An arginine on a loop of the target, a pseudouridine synthase from Gammaproteobacteria, lay between two helices of a 90-residue minibinder, next to a stretch of largely nonpolar strand surface. Every structure and every effect on binding described here was computed, not measured.

Target sequence: RVYDLIVYGNIIAGGTIDEPIKRHPVDRVKMAVLPGGKEAVTHYNVKERFQHFTRIQARLETGRTHQIRVHFSYLGYGLVGDQVYMPRVRMPAGASQLLDDTLRGFKRQALHAAKLGLVHPRTKQDMMFEAPWPEDFSQLVDVLRSENAAY

Starting binder: SEEEDEKENIEMETKYLARAAFILMRYESGQLSREEAQRRFREAIREFEREAERLEREQYGRSTEERRRRQREYHEAVKDIIEDLANMIQ

The predicted pose of the binder on its target:
């Protein structure tokens, strides 16, 4: 399974996050990286750099609840729009009004399931399902690109 | 013909596998709530079962008992995959 996501901050290089995940001991709506959690492995590459944000492609070995959101928050790179793990909007210095409005208006994690693979049980063929970016994700990327050009 | 019947089953099975995959993908992106995704999975499973039964009935007279058993096994395997995808919703 392949995902596109947008995080606050600038991740310099791809890598692997191999950290166990379990239910948060205090806040039942959250998951957390904690000892004794279930194995969770996320591989990622940098796809596009913005002035204060990064677009990442993630590939999962495991599928734990909120795995991408928890792993990137654990690294210190929370997802734009994530109402649980990044609930306060972080406004970069010098943000335009357009960027300010866009970040405040984006009310879901900036996360997109781009590809899912299955094996057809009759034909044994590998099936790959791909989804284009939804409009809100595309608009966020467009705004982030325009902030770079304003340099 | 047997080839036409086989093709029809593959097309129907592929349709529902794709539908299930996209439900999960939209849920994981945050475009569907857990409840909405669960509802769509239940609907997809019910529709798949009805279509599988329809094809089994329509193809009954053109097939042996062994072939009918194999068709049911493939339909069940497809349903199992759809249910596995549905169970990934937390």

Each step edited the incumbent, the best binder so far. The first combined E13D, A18V and I81M. Binder E13 had touched target H120 and formed a salt bridge with that arginine, R122; A18 had met target F129, and I81 target L118 and P121. Predicted recognition of the target was poorer than in the incumbent. V18 and M81 kept their partners, but the shorter D13 held only the salt bridge, and binder T14 left target M127, suggesting a looser fit along helix 1.

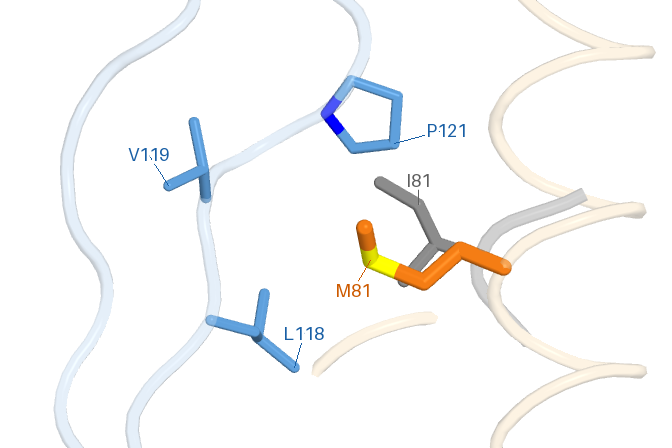
I81M beside target L118 and P121, with the old side chain gray, the new one orange and target residues blue. In every panel, a dashed line is a polar contact in that particular model; a bond that most other predictions lack is treated as absent in the text.

Step 2 introduced A21Y, E28Y and S29Y in helix 1. A21 had faced target F129, E28 had bonded to target R1 and Y3, and S29 had hydrogen-bonded to target R108 and the A113 backbone. The variant was predicted to rank far below the incumbent. It could not be placed reliably, perhaps because rings crowded the space around positions 21 and 29.

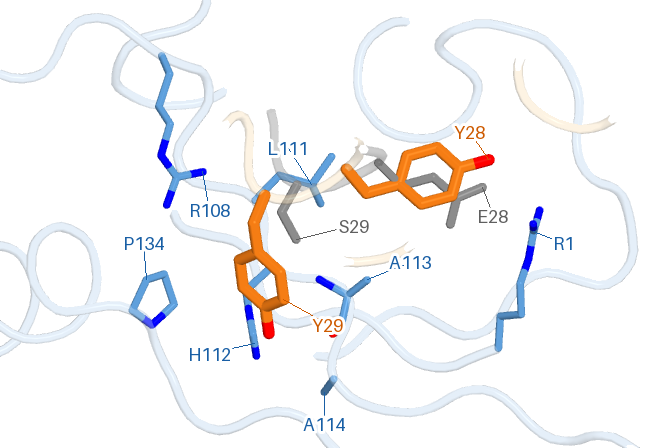
S29Y and E28Y, laid onto the earlier pose, near target R1, R108 and A113.

Step 3 made E13T, S29V and Q31Y, changing the partners of target R122 and A113 and a loop glutamine that rested on target P134. Against the incumbent, modelled binding was far weaker. The pose was uncertain, though removing both an acid and a hydroxyl plausibly cost polar anchors at opposite ends of the interface.

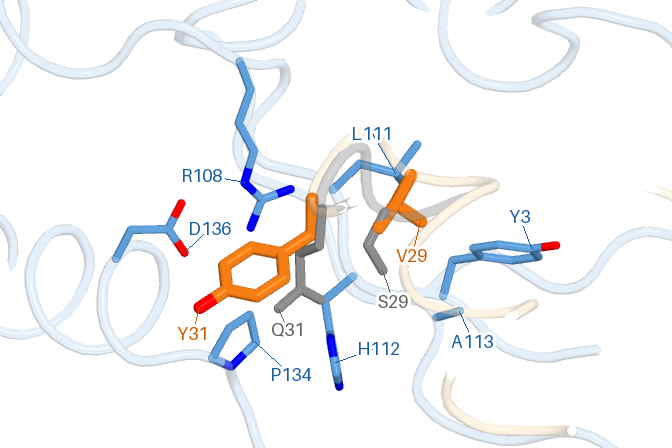
S29V and Q31Y near target R108, A113 and P134.

Step 4 paired I10H with M25W. I10 had lain against target R122 and T123, and M25 across target A113 to L116, F129 and E130. The pair was a large predicted loss. H10 shifted to target H120. W25 additionally reached target A131, but binder F22 left F129 and S29 lost its A113 bond, as though the bulky indole displaced its neighbors.

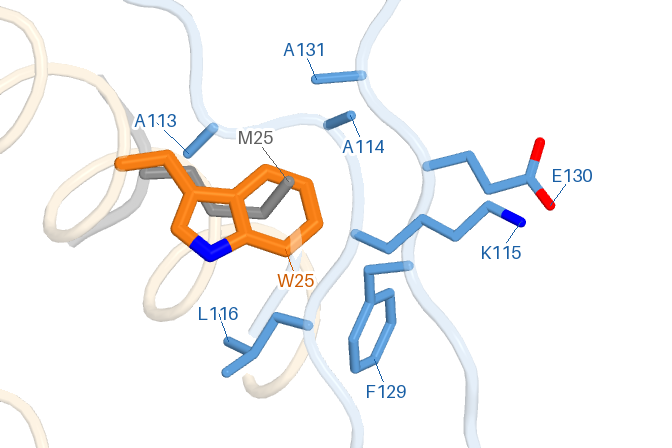
M25W against target A113, L116, F129 and A131.

Step 5 combined M25W with I10S and Q71E; Q71, in helix 3, had hydrogen-bonded to target R122. Computed recognition was far poorer than in the incumbent. E71 made a salt bridge with R122, while S10 only grazed that loop. The bond from S29 to A113 vanished again, implicating tryptophan, although both tryptophan variants also lacked I10.

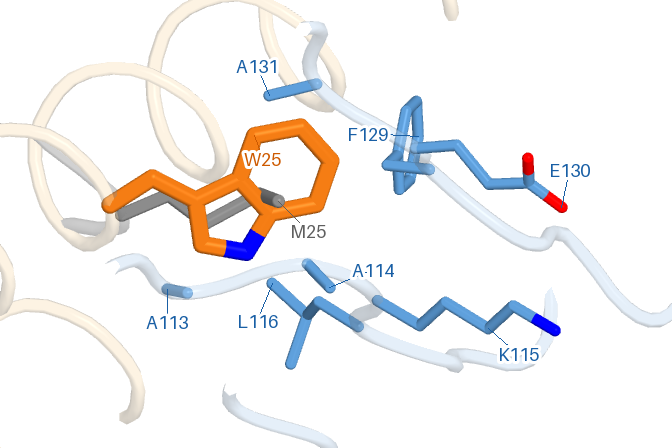
M25W among target K115, L116, F129 and E130.

Step 6 brought E13R, V78S and L85M. E13 had paired with target R122, V78 had touched target P121, and L85 target L118. This binder likely ranked far below the incumbent. S78 hydrogen-bonded to target H120, but R13 lost the salt bridge and M85 merely brushed L116 and L118. Charge reversal near R122 and thinner nonpolar packing could both have contributed.

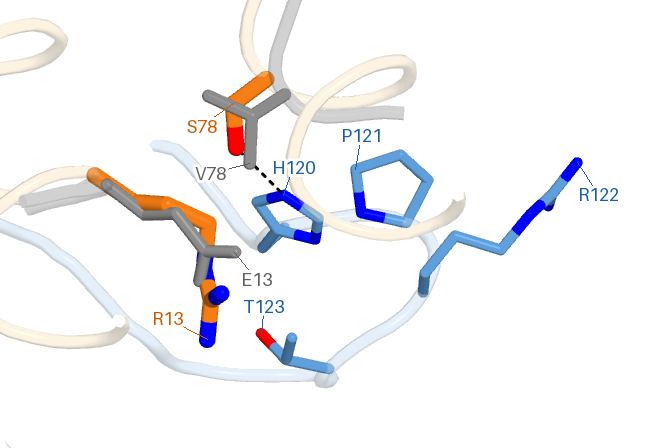
E13R and V78S around target H120, P121 and R122.

Step 7 made E28K, S29G and Y74F, altering the partners of target R1, Y3 and A113 and a tyrosine lying against target R122. Predicted binding was weaker than the incumbent's. F74 retained R122 and added P121. However, K28 put positive charge near R1 and lost the Y3 hydrogen bond, and G29 kept only its backbone bond to R108, so the polar changes were the likelier cause.

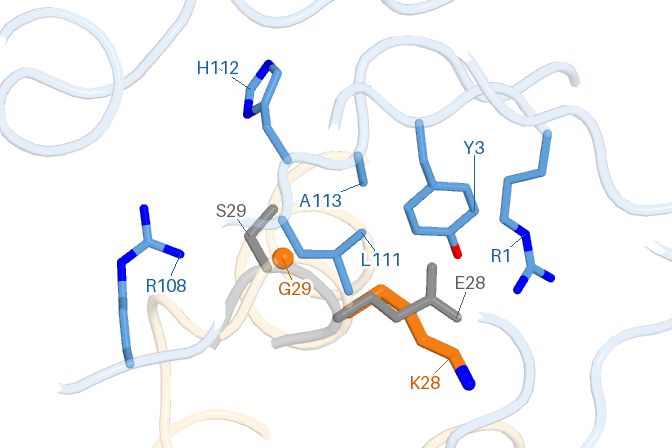
E28K and S29G near target R1, Y3, R108 and A113.

Step 8 tried E6R and Y74A. Both old residues had touched target R122, E6 through a salt bridge. The pair made little predicted difference. R6 found no lasting partner and A74 still reached R122, suggesting that neither the acid nor the ring was essential.

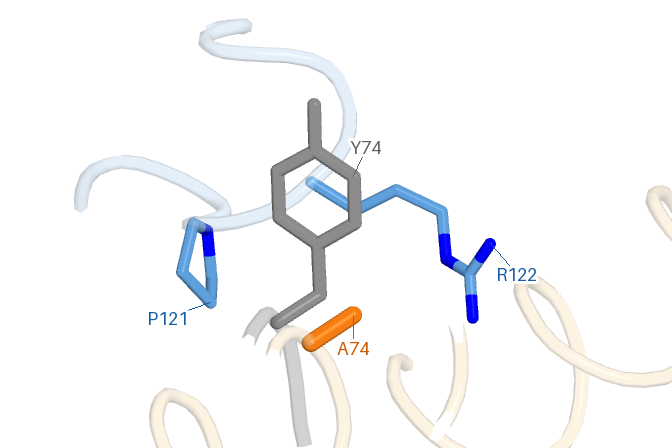
Y74A beside target P121 and R122.

Step 9 comprised S1N, at a terminus with no steady target contact, and Q71N, at a hydrogen-bond partner of target R122. Modelled recognition roughly equalled the incumbent's. N1 stayed free and N71 kept the bond, so a shorter amide apparently sufficed.

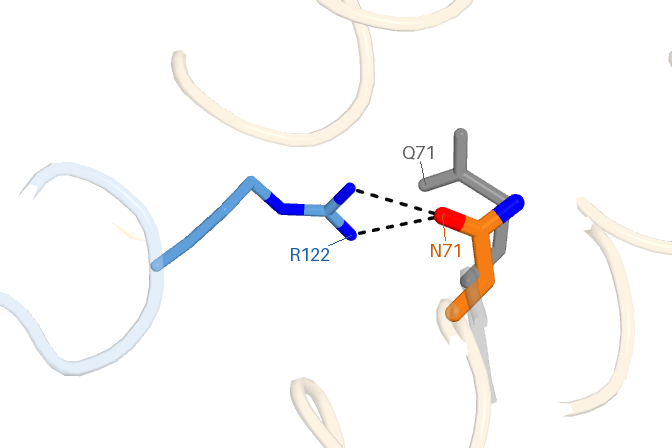
Q71N beside target R122.

Step 10 introduced E28N, A77V and V78L. E28 had engaged target R1 and Y3, and the other two target P121. The variant likely ranked below the incumbent. N28 retained Y3 but could form no salt bridge with R1. V77 and L78 still touched P121, and their extra bulk may have shifted the fit, since binder E6 and N9 left R122.

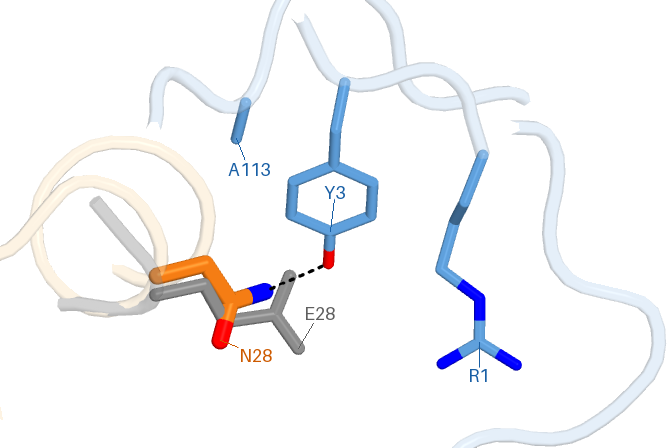
E28N near target R1 and Y3.

Step 11 paired I81V with M88E. I81 had covered target L118 and P121, while M88 had only skimmed target R1. Predicted binding was stronger than the incumbent's, and both edits were carried forward. V81 kept P121, and E88 formed a salt bridge with R1. That charge pairing offered the simplest explanation, though neither edit was tested alone.

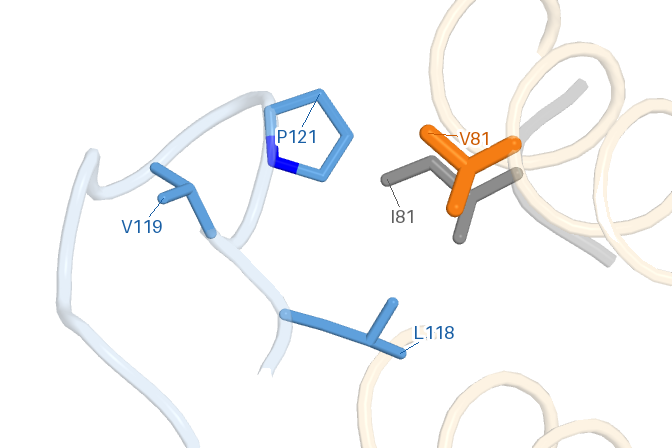
I81V beside target L118 and P121.

Step 12 made I10P, A21R and L85K, at residues that had touched target R122 and T123, F129, and L118, respectively. The result was a large computed loss. No dependable pose emerged. Proline disrupts helices, and charges are costly to bury against nonpolar surface, so any of these edits could have been responsible.

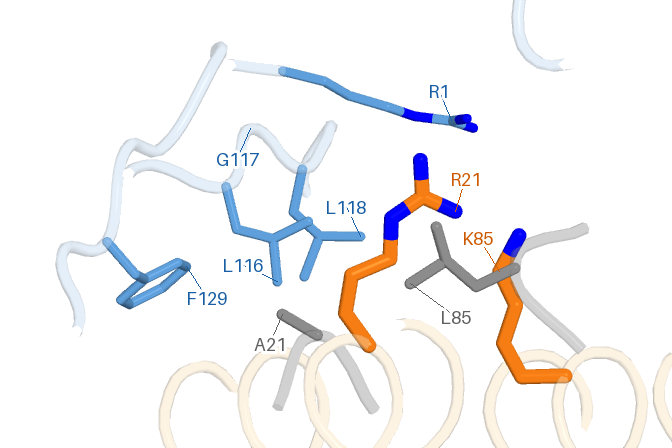
A21R and L85K near target L116, L118 and F129.

Step 13 combined Q31L, R34L and E49D. Q31 had rested on target P134; the other two, in helix 2, had no steady target contact. Predicted recognition improved over the incumbent, and all three edits were kept. L31 lay against target R108, while L34 and D49 stayed off the interface. Binder Y27 gained a hydrogen bond to target H66, the E28 backbone one to Q109, and E88 touched G63, although E6 lost its salt bridge. This end of the binder may have settled more closely, but no single edit could be credited.

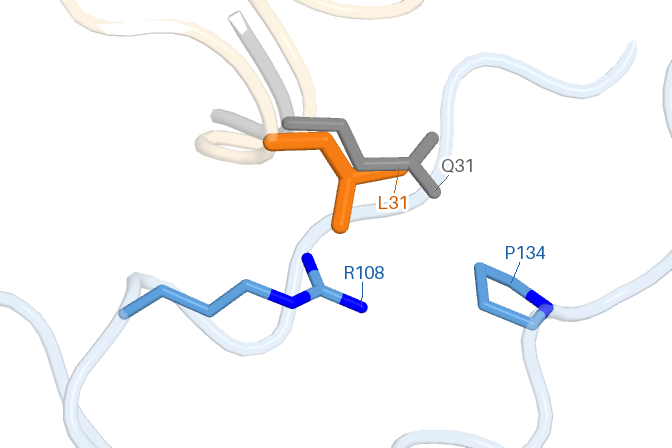
Q31L near target R108 and P134.

Step 14 tried E6R, Q71E and I89V. E6 had by then only grazed target R122, Q71 had hydrogen-bonded to it, and I89 had brushed target T65. The variant likely ranked alongside the incumbent. R6 remained marginal, V89 lost contact, and E71 made a salt bridge with R122, perhaps worth little more than the hydrogen bond it replaced.

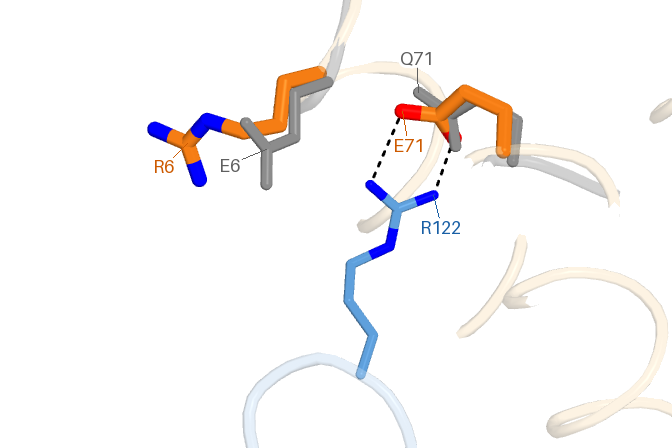
Q71E and E6R around target R122.

Step 15 paired M25A with S29V. M25 had spanned the target strands around L116 and F129, and S29 had bonded to target R108 and A113. Modelled binding was far weaker than the incumbent's. A25 reached only L116. V29 kept the backbone bond to R108 and met L111 and H112, but lost the A113 bond. The new contacts apparently could not make up for the lost methionine packing and hydroxyl.

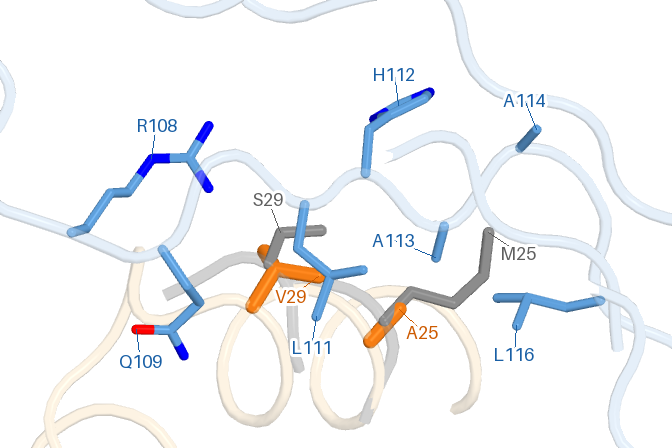
S29V and M25A near target R108, H112, A113 and L116.

The best design came from step 13 and carried Q31L, R34L, E49D, I81V and M88E. It had a confidently modelled interface and was predicted to bind far better than the start.

Final binder: SEEEDEKENIEMETKYLARAAFILMRYESGLLSLEEAQRRFREAIREFDREAERLEREQYGRSTEERRRRQREYHEAVKDVIEDLANEIQ

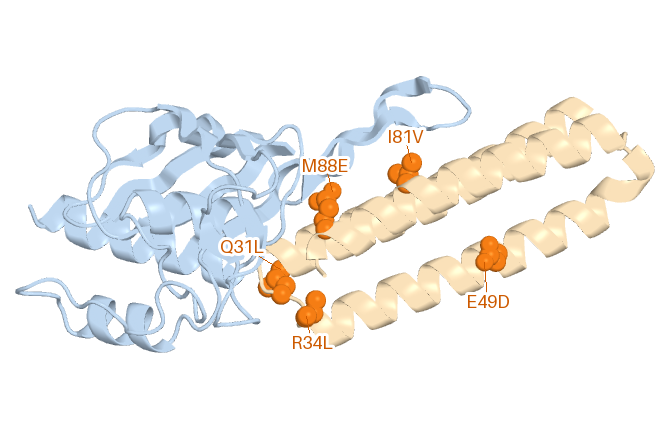
The final complex, with the target pale blue, the binder pale orange and side chains that differ from the start as orange spheres.

The predictions favored nonpolar cover for target L116, L118, P121, M127 and F129, supplied by binder L17, A18, A21, F22, L24, M25, A77, V78, V81 and L85. Around that core, they favored I10 and glutamate at binder position 13 beside target R122, serine at 29 for the A113 backbone, glutamates at 28 and 88 near Y3 and R1, and leucine at 31 against R108. Binder positions 6, 71 and 74 tolerated the changes in otherwise neutral variants. Because edits came in groups, the warnings remained inferences: avoid bulk at 21, much larger or smaller residues at 25, loss of the hydroxyl at 29, proline within helix 1, and positive charge at 13, 28 or against the nonpolar strands.